Designing an antibody Fv against an ATP synthase delta/epsilon domain

The target is an ATP synthase F1 complex delta/epsilon subunit N-terminal domain-containing protein from the Microgenomates group.

Target sequence: MNMTDELLTVEISSPDKQIWHGTAESVSSENSAGVFDILPFHANFITIIEDKPIKIKTLDKTEEFKFANSILYVSLNKVLIYTL

Starting Fv: VH: EVQLVQSGAEVKKPGSSVKVSCKASGGTLRRYLISWVRQAPGQGLEWMGGYVLLVEFENYAQKFQGRVTITADESTSTAYMELSSLRSEDTAVYYCARLDNNGYTGSTNEYELLAYWGQGTLVTVSS VL: DIQMTQSPSSLSASVGDRVTITCRASQSIMSALNWYQQKPGKAPKLLIYDASNLQSGVPSRFSGSGSGTDFTLTISSLQPEDFATYYCQQTADLHTTFGQGTKLEIK

Modelled complex:
Amino acid sequence: MNMTDELLTVEISSPDKQIWHGTAESVSSENSAGVFDILPFHANFITIIEDKPIKIKTLDKTEEFKFANSILYVSLNKVLIYTL
Amino acid sequence: EVQLVQSGAEVKKPGSSVKVSCKASGGTLRRYLISWVRQAPGQGLEWMGGYVLLVEFENYAQKFQGRVTITADESTSTAYMELSSLRSEDTAVYYCARLDNNGYTGSTNEYELLAYWGQGTLVTVSS
Amino acid sequence: DIQMTQSPSSLSASVGDRVTITCRASQSIMSALNWYQQKPGKAPKLLIYDASNLQSGVPSRFSGSGSGTDFTLTISSLQPEDFATYYCQQTADLHTTFGQGTKLEIK
């Protein structure tokens, strides 16, 4: 088993649509406590992100999104991001 | 430091609705997942749903989908759970809770979210 | 939904005993498991979060272990105030679920 088999799955959604979906090496952003990085095997985590970049580092490139308000949920190597 | 205080016990007839309130003191509800959990007499804990006011996130257990609505009023720091079409099987103690691990990044307890439960509200459904 | 099965359903033990309670998930939940204590007439109280982290204010005789599907709550030296029902909860899914509970009676 090698580390390239352990990627995050990431989904960004609004009530009406899926905004982005893919796999990633990491997801990074910032909450009221400061910056954070999500890597595979990250502990269960839920937070609010207000007007901060969300950076999704894939194997090929870094995707970046910014929303006024979103909820980010991490579990079982899945990162779910909900926004309005 | 955060306390969740719920409305008082209620007796309801089958087919009616109940709305239980949960007021937060010493904190805010806007940024937190507020959950509702019930416990029928002599039974275990049963999650009903959760709500985050800031993004209007709603998440309901399938069993209660269509009968439960969770809302909150930021100005009064109060969450509400409304359960409709009541049956005798809905007799239970209903708890609100703030259950999350939100925002903690390592070194400061100011951002550690603690589990806080309301005192419970007994709802009895009988003819 | 992820189903959580606790064992045993009830047990009796003496003050000073080491007590273990287990919880099994229907699929891997990594470490996303909490333990709660509930005394009659009271709301549940969080003891352990994320499988093994002791909540602030909880006595050090309580500990949690496990990962994947099998989890254990241990009380290293049982005290009279530990008479309660204990619940595990998976938080790996937004549709969180609880185990059915384990009632601990003190002899």

The site combines strands, including Phe45 to Ile48 and Asn69 to Ile71, with neighbouring loops. Binder residues carry H: or L: for the heavy or light chain, target residues have no prefix, and numbering is sequential along each chain. All structures and effects here come from a predictive model, not from binding measurements. Each candidate is made from and compared with the incumbent, the best design so far.

1. Q: What do H:V55Q and H:F57I do together in CDR-H2? A: They bring a large predicted loss. In the starting design, H:Val55 packs against Asn69, Ser70 and Ile71, and H:Phe57 against Tyr82. The candidate has no reliable pose. A polar side chain at H:55 or the missing ring at H:57 could be responsible.

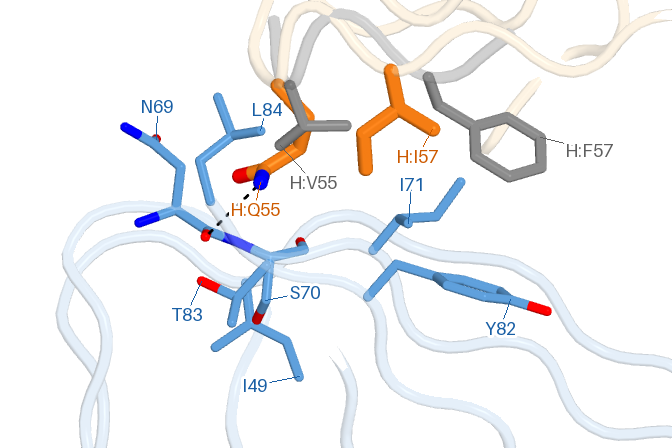
H:V55Q and H:F57I near Asn69, Ile71 and Tyr82, with old side chains gray, new ones orange and target residues blue. In every panel, a dashed line is a polar contact in that particular model; the discussion ignores those that don't recur across predictions.

2. Q: How does H:L33Q in CDR-H1 fare with L:A92Y in CDR-L3? A: The predicted loss is large, and the model cannot place the Fv confidently. H:Leu33 has no steady target contact, while L:Ala92 touches Leu76 and hydrogen-bonds through its backbone to Tyr73 and Ser75. Tyrosine may crowd that spot, though glutamine could also disturb the antibody's own packing.

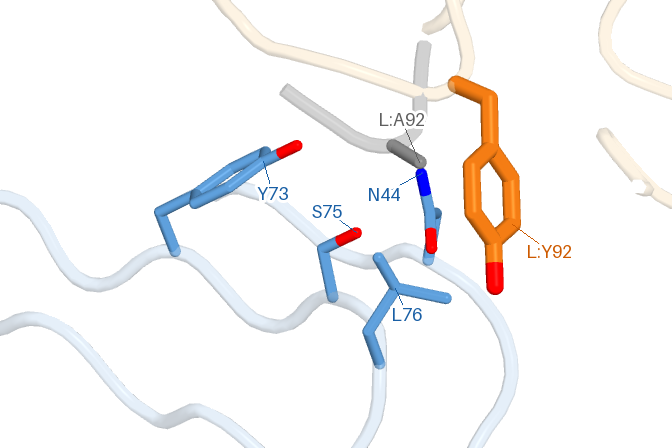
L:A92Y near Tyr73, Ser75 and Leu76.

3. Q: What follows from L:Q27V in CDR-L1? A: The prediction is essentially unchanged. L:Gln27 only grazes Leu76, and valine makes no steady contact, so the position seems peripheral. H:Tyr111 picks up packing on Phe45, but the incumbent stays.

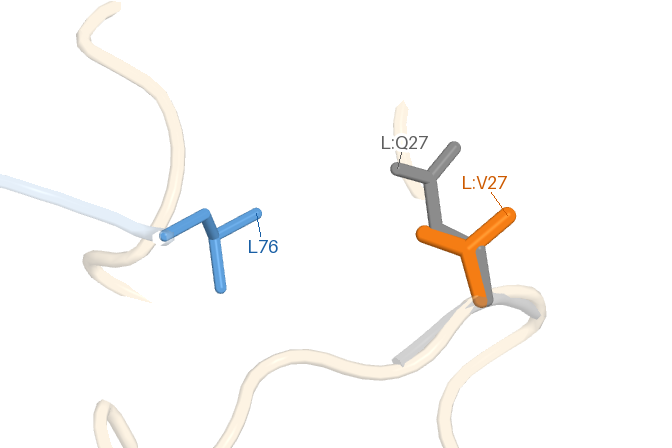
L:Q27V near Leu76.

4. Q: What does H:G103M do in CDR-H3? A: It gives a predicted gain. Glycine hardly reaches Ile46, whereas methionine packs on both Ile46 and Ile48. Its flexible, nonpolar side chain probably covers these isoleucines well. H:Tyr104 also gains a backbone-to-backbone hydrogen bond with Ile46, while L:Ala32 loses its packing on Asn44. This candidate becomes the incumbent.

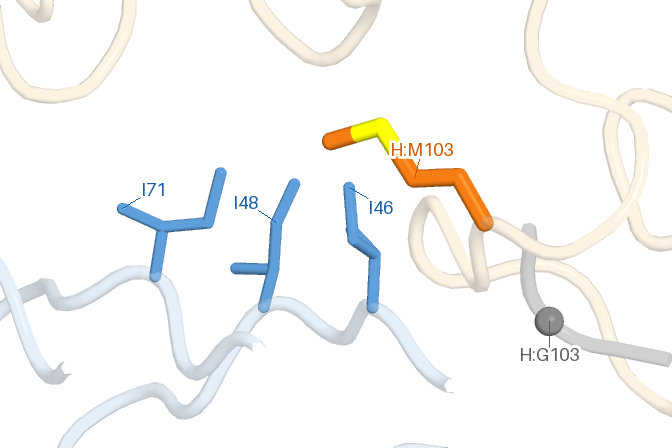
H:G103M near Ile46, Ile48 and Ile71, with the old binder laid onto the new pose.

5. Q: How does L:T91L in CDR-L3 compare? A: It comes out about level. The backbone hydrogen bond to Asn44 survives, and another forms to Tyr73. Bonding through the main chain may explain why either side chain serves. The mutation is not kept.

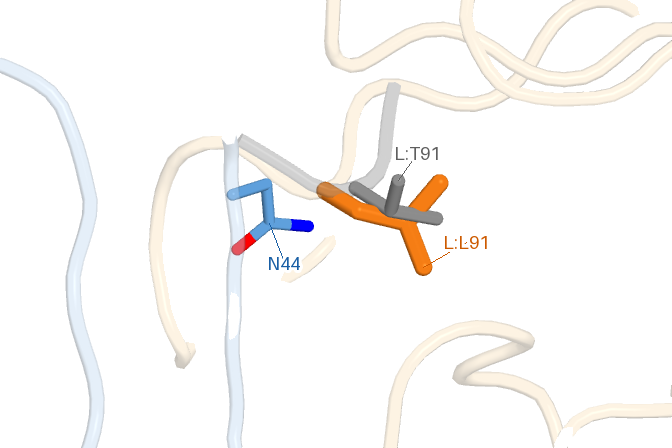
L:T91L near Asn44.

6. Q: What comes of pairing H:V52I with H:E56R in CDR-H2? A: The result is a predicted gain. H:Ile52 packs on Ile71, which the shorter valine only brushes. H:Arg56 retains glutamate's contact with Leu84 and also reaches Pro15. H:Val55 exchanges Asn69 for Tyr82, and L:Met30 leaves Leu76. Longer reach plausibly helps, although this comparison cannot divide the credit. Both mutations enter the incumbent.

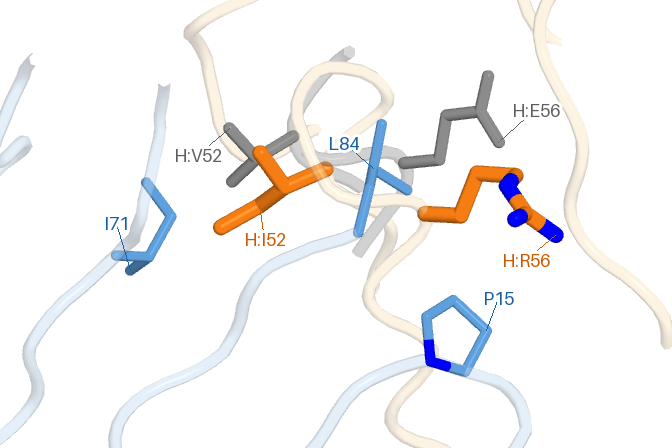
H:E56R and H:V52I near Pro15, Ile71 and Leu84.

7. Q: What happens with the reversal H:R56E? A: A predicted loss follows. Glutamate holds Leu84 but gives up Pro15. Since H:Ile52 stays, this isolates a contribution from arginine, probably through its longer side chain. Leu84 ends the modelled chain, so its terminal carboxylate might also favor a positive neighbour, though no salt bridge appears. H:Arg56 remains.

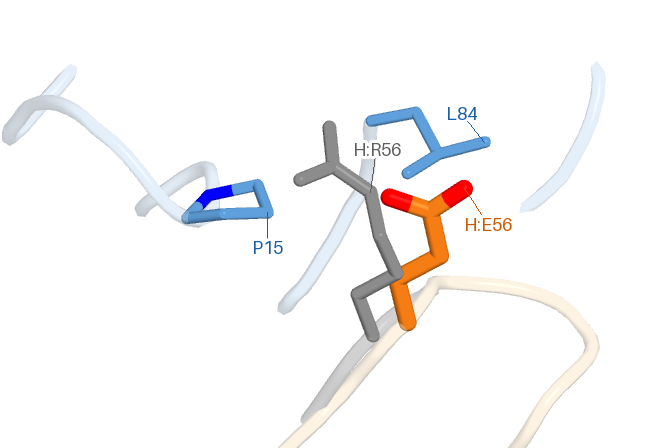
H:R56E near Pro15 and Leu84.

8. Q: How do H:V55W in CDR-H2 and H:Y111T in CDR-H3 fare? A: They cause a large predicted loss, with no dependable pose. In the incumbent, H:Val55 nestles among Ser70, Ile71, Tyr82 and Thr83, and H:Tyr111 rests on Tyr73. Tryptophan may overfill the first site, and threonine removes a ring from the second; either could account for the result.

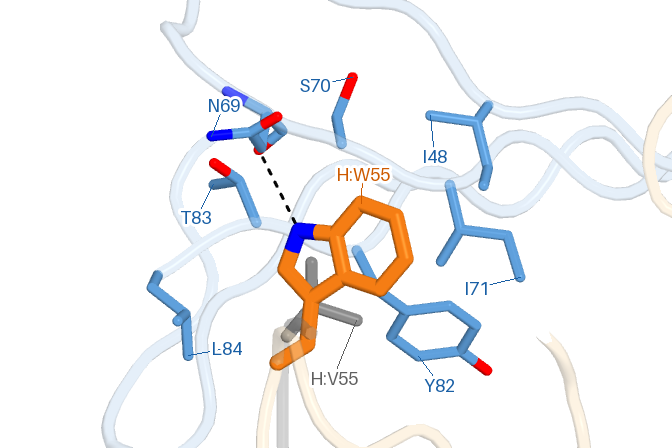
H:V55W near Ser70, Ile71, Tyr82 and Thr83.

9. Q: What is the effect of L:A32I in CDR-L1? A: It is a predicted loss. Isoleucine packs on Asn44, which alanine only skims, but L:Thr91 loses its backbone hydrogen bond to that residue. New contacts from H:Gly106 to Ser32, L:Met30 to Leu76 and L:Leu94 to Tyr82 do not compensate. Nonpolar bulk may interfere with the bonding around Asn44, and L:Ala32 is retained.

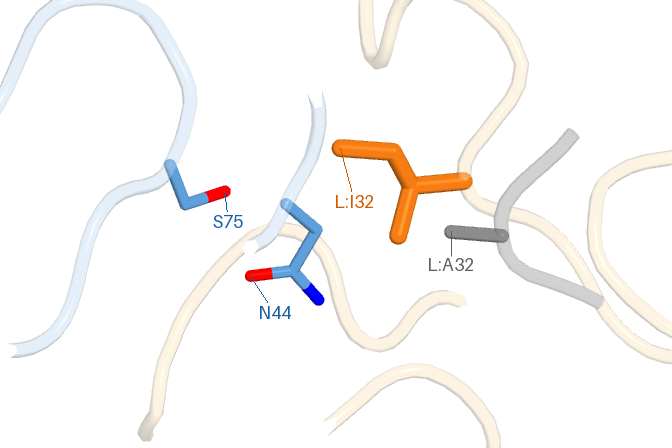
L:A32I near Asn44 and Ser75.

10. Q: What do H:I52R in CDR-H2 and H:G106D in CDR-H3 produce? A: The model predicts a large loss and finds no convincing pose. The incumbent packs H:Ile52 on Ile71 and bonds the H:Gly106 backbone to Thr47. Arginine brings charge to a nonpolar contact, and aspartate may restrict a loop that needs glycine's flexibility. Their effects cannot be separated.

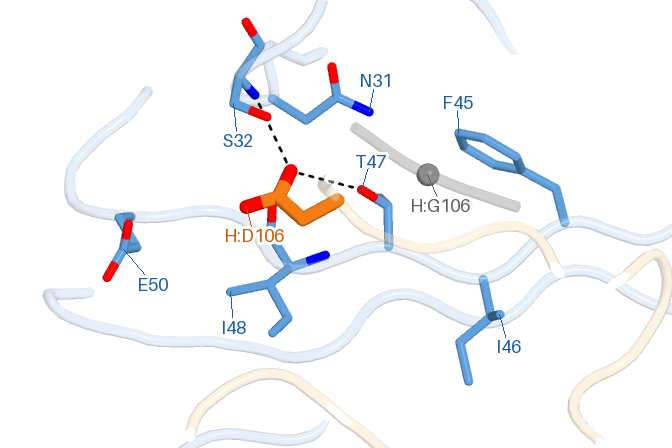
H:G106D near Ser32, Ile46 and Thr47.

11. Q: How does H:R31A in CDR-H1 combine with H:R56G? A: Together they give a predicted loss. Alanine still packs on Ile48, as H:Arg31 does, but glycine leaves Pro15 and Leu84 almost uncovered. New contacts elsewhere, including H:Leu54 on Ile71, do not make up for it. The result fits candidate 7 and leaves the role of H:Arg31 unresolved.

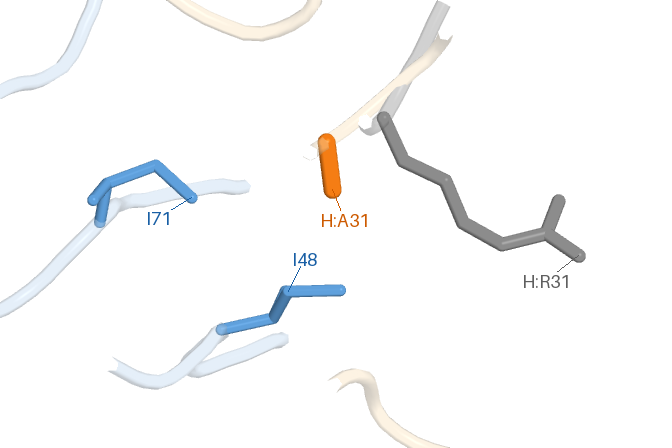
H:R31A near Ile48 and Ile71.

12. Q: What about H:R56G with H:M103G? A: Here the predicted loss is large, and the pose shifts. H:Gly56 only brushes Tyr82 and Leu84. H:Met103 supplies packing on Ile46 and Ile48 plus backbone hydrogen bonds to Thr47 and Ile48, whereas glycine just grazes Phe45 and Ile46. The candidate appears to remove two separate anchors.

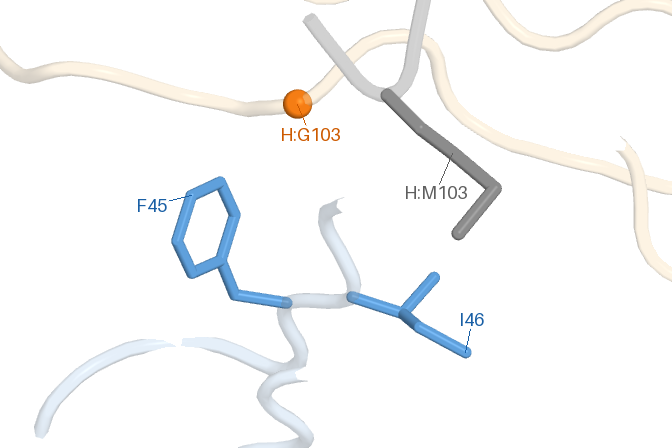
H:M103G near Phe45 and Ile46, with the old binder laid onto the new pose.

13. Q: And H:M103G with H:T108Q, both in CDR-H3? A: This pair yields a predicted loss. Methionine's packing and backbone bonds give way to a faint touch on Ile46. H:Thr108 lies lightly against Ala43, Asn44 and Phe45, while glutamine has no steady contact. Given candidate 4, the missing methionine is the likelier cause.

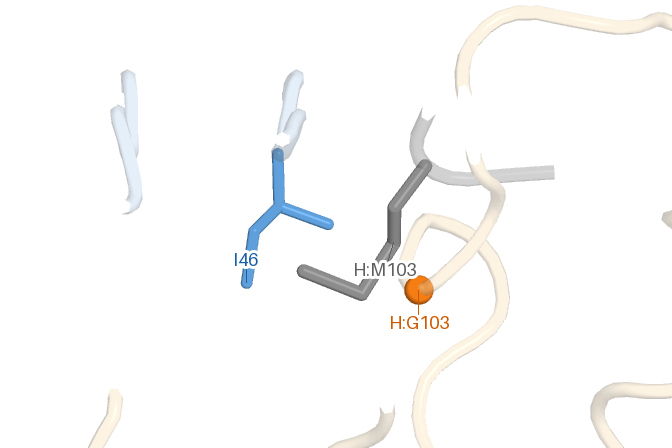
H:M103G near Ile46, with the old binder laid onto the new pose.

14. Q: What results from H:Y104E in CDR-H3 with L:A32V in CDR-L1? A: A predicted gain results. H:Glu104 keeps tyrosine's backbone-to-backbone hydrogen bond with Ser32 and adds another backbone bond to that residue, despite lying near the like-charged Glu50. L:Val32, like alanine, scarcely meets Asn44. Firmer bonding to Ser32 may outweigh the repulsion, but the pair alone cannot establish this. Both mutations join the incumbent.

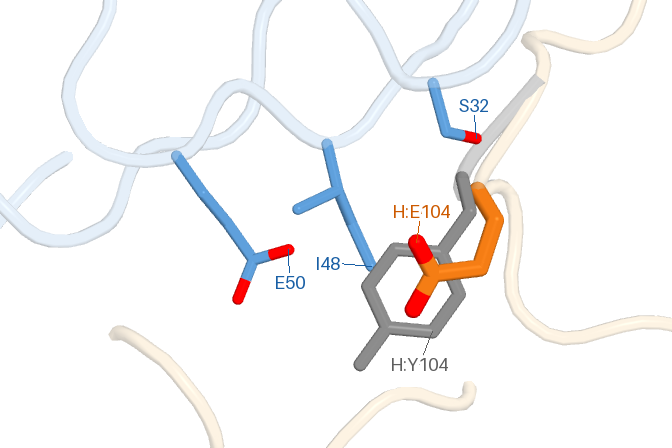
H:Y104E near Ser32, Ile48 and Glu50.

15. Q: How do H:I52D and H:V55P fare in CDR-H2? A: They lead to a large predicted loss, without a trustworthy pose. Both original side chains pack on Ile71, and H:Val55 also meets Ser70, Tyr82 and Thr83. Aspartate would put charge against a nonpolar surface, and proline could distort the loop. Neither is tested alone.

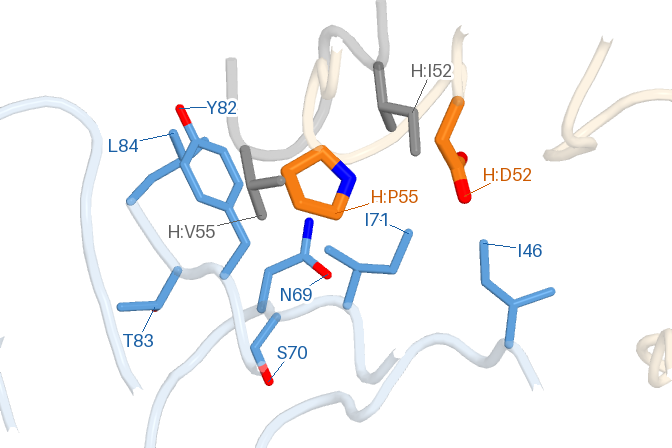
H:V55P and H:I52D near Ser70, Ile71 and Tyr82.

16. Q: What does the reversal H:E104Y do? A: The predicted loss is large. Tyrosine packs on Ser32 but loses the hydrogen bonds to it. L:Val32 now presses on Asn44, L:Ala92 loses its backbone bond there, and H:Tyr111 and L:Leu94 lose packing and a backbone bond, respectively, with Tyr73. Glutamate therefore matters when L:Val32 is present, perhaps by seating the whole interface. Tyrosine does bond to Ser32 in the earlier L:Ala32 design, so its effect seems to depend on context.

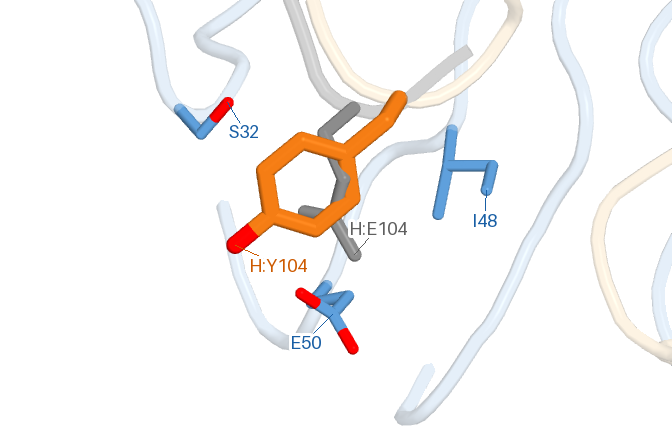
H:E104Y near Ser32, Ile48 and Glu50.

17. Q: What follows from H:M103G with H:T108P? A: The pair brings a large predicted loss. Glycine again keeps only a glancing contact with Ile46, and proline only skims Phase45's side of the site. H:Glu104 loses its backbone-to-backbone bond with Ser32, H:Thr105 its bond to Asn31, and H:Arg56 its packing on Pro15. Added light-chain packing on Asn44 and Leu76 does not offset this. Proline may compound the loss of methionine by reshaping CDR-H3.

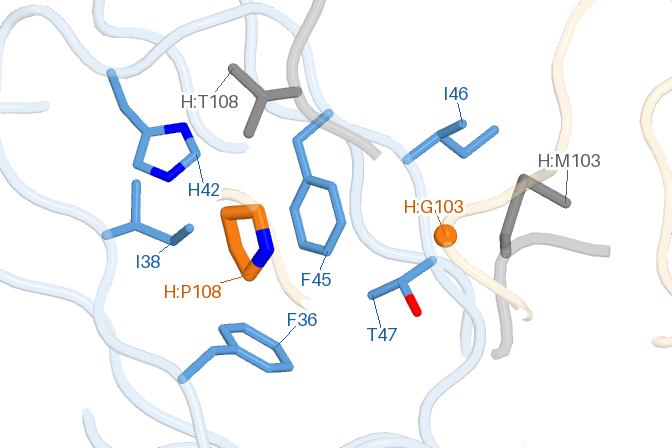
H:M103G and H:T108P near Phe45, Ile46 and Thr47, with the old binder laid onto the new pose.

The best design is candidate 14, carrying H:V52I, H:E56R, H:G103M, H:Y104E and L:A32V. It shows a large predicted gain over the start and has a confidently modelled interface.

Final Fv: VH: EVQLVQSGAEVKKPGSSVKVSCKASGGTLRRYLISWVRQAPGQGLEWMGGYILLVRFENYAQKFQGRVTITADESTSTAYMELSSLRSEDTAVYYCARLDNNMETGSTNEYELLAYWGQGTLVTVSS VL: DIQMTQSPSSLSASVGDRVTITCRASQSIMSVLNWYQQKPGKAPKLLIYDASNLQSGVPSRFSGSGSGTDFTLTISSLQPEDFATYYCQQTADLHTTFGQGTKLEIK

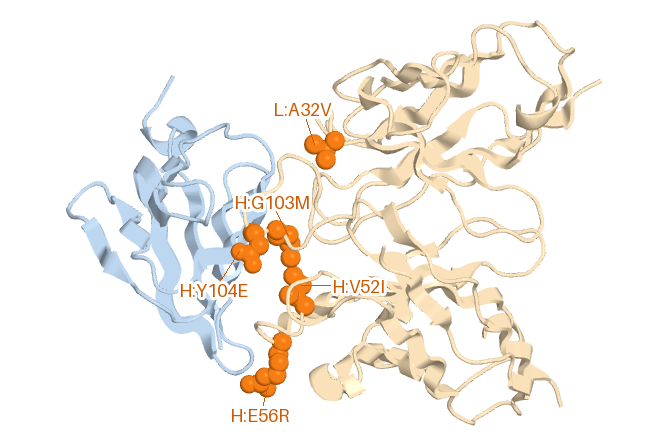
The final complex, with the target pale blue, the binder pale orange and side chains that differ from the start as orange spheres.

What does this target want from a binder? The predictions favor a flexible nonpolar side chain at H:103, with methionine covering Ile46 and Ile48 while its backbone bonds to the strand. They favor arginine at H:56, reaching Pro15 and Leu84, and glutamate at H:104 beside Ser32, at least alongside L:Val32. CDR-H3 adds further backbone bonds from H:Thr105 to Asn31, H:Ser107 to Ile46 and H:Asn109 to Asn44.

The modelled interface also rests on nonpolar H:Ile52, H:Leu54, H:Val55 and H:Phe57 over Ile48, Ile71 and Tyr82, and on a salt bridge from H:Arg31 to Glu50. H:Tyr111 and L:Leu94 pack on Tyr73, and L:Ala92 bonds through its backbone to Asn44 and Ser75. None of these positions is tested in isolation.

The predictions disfavor glycine at H:103, glycine or glutamate at H:56, and isoleucine at L:32. On the weaker evidence of paired mutations, they also argue against charge at H:52, polar or bulky side chains or proline at H:55, a large ring at L:92, aspartate at H:106 and proline at H:108.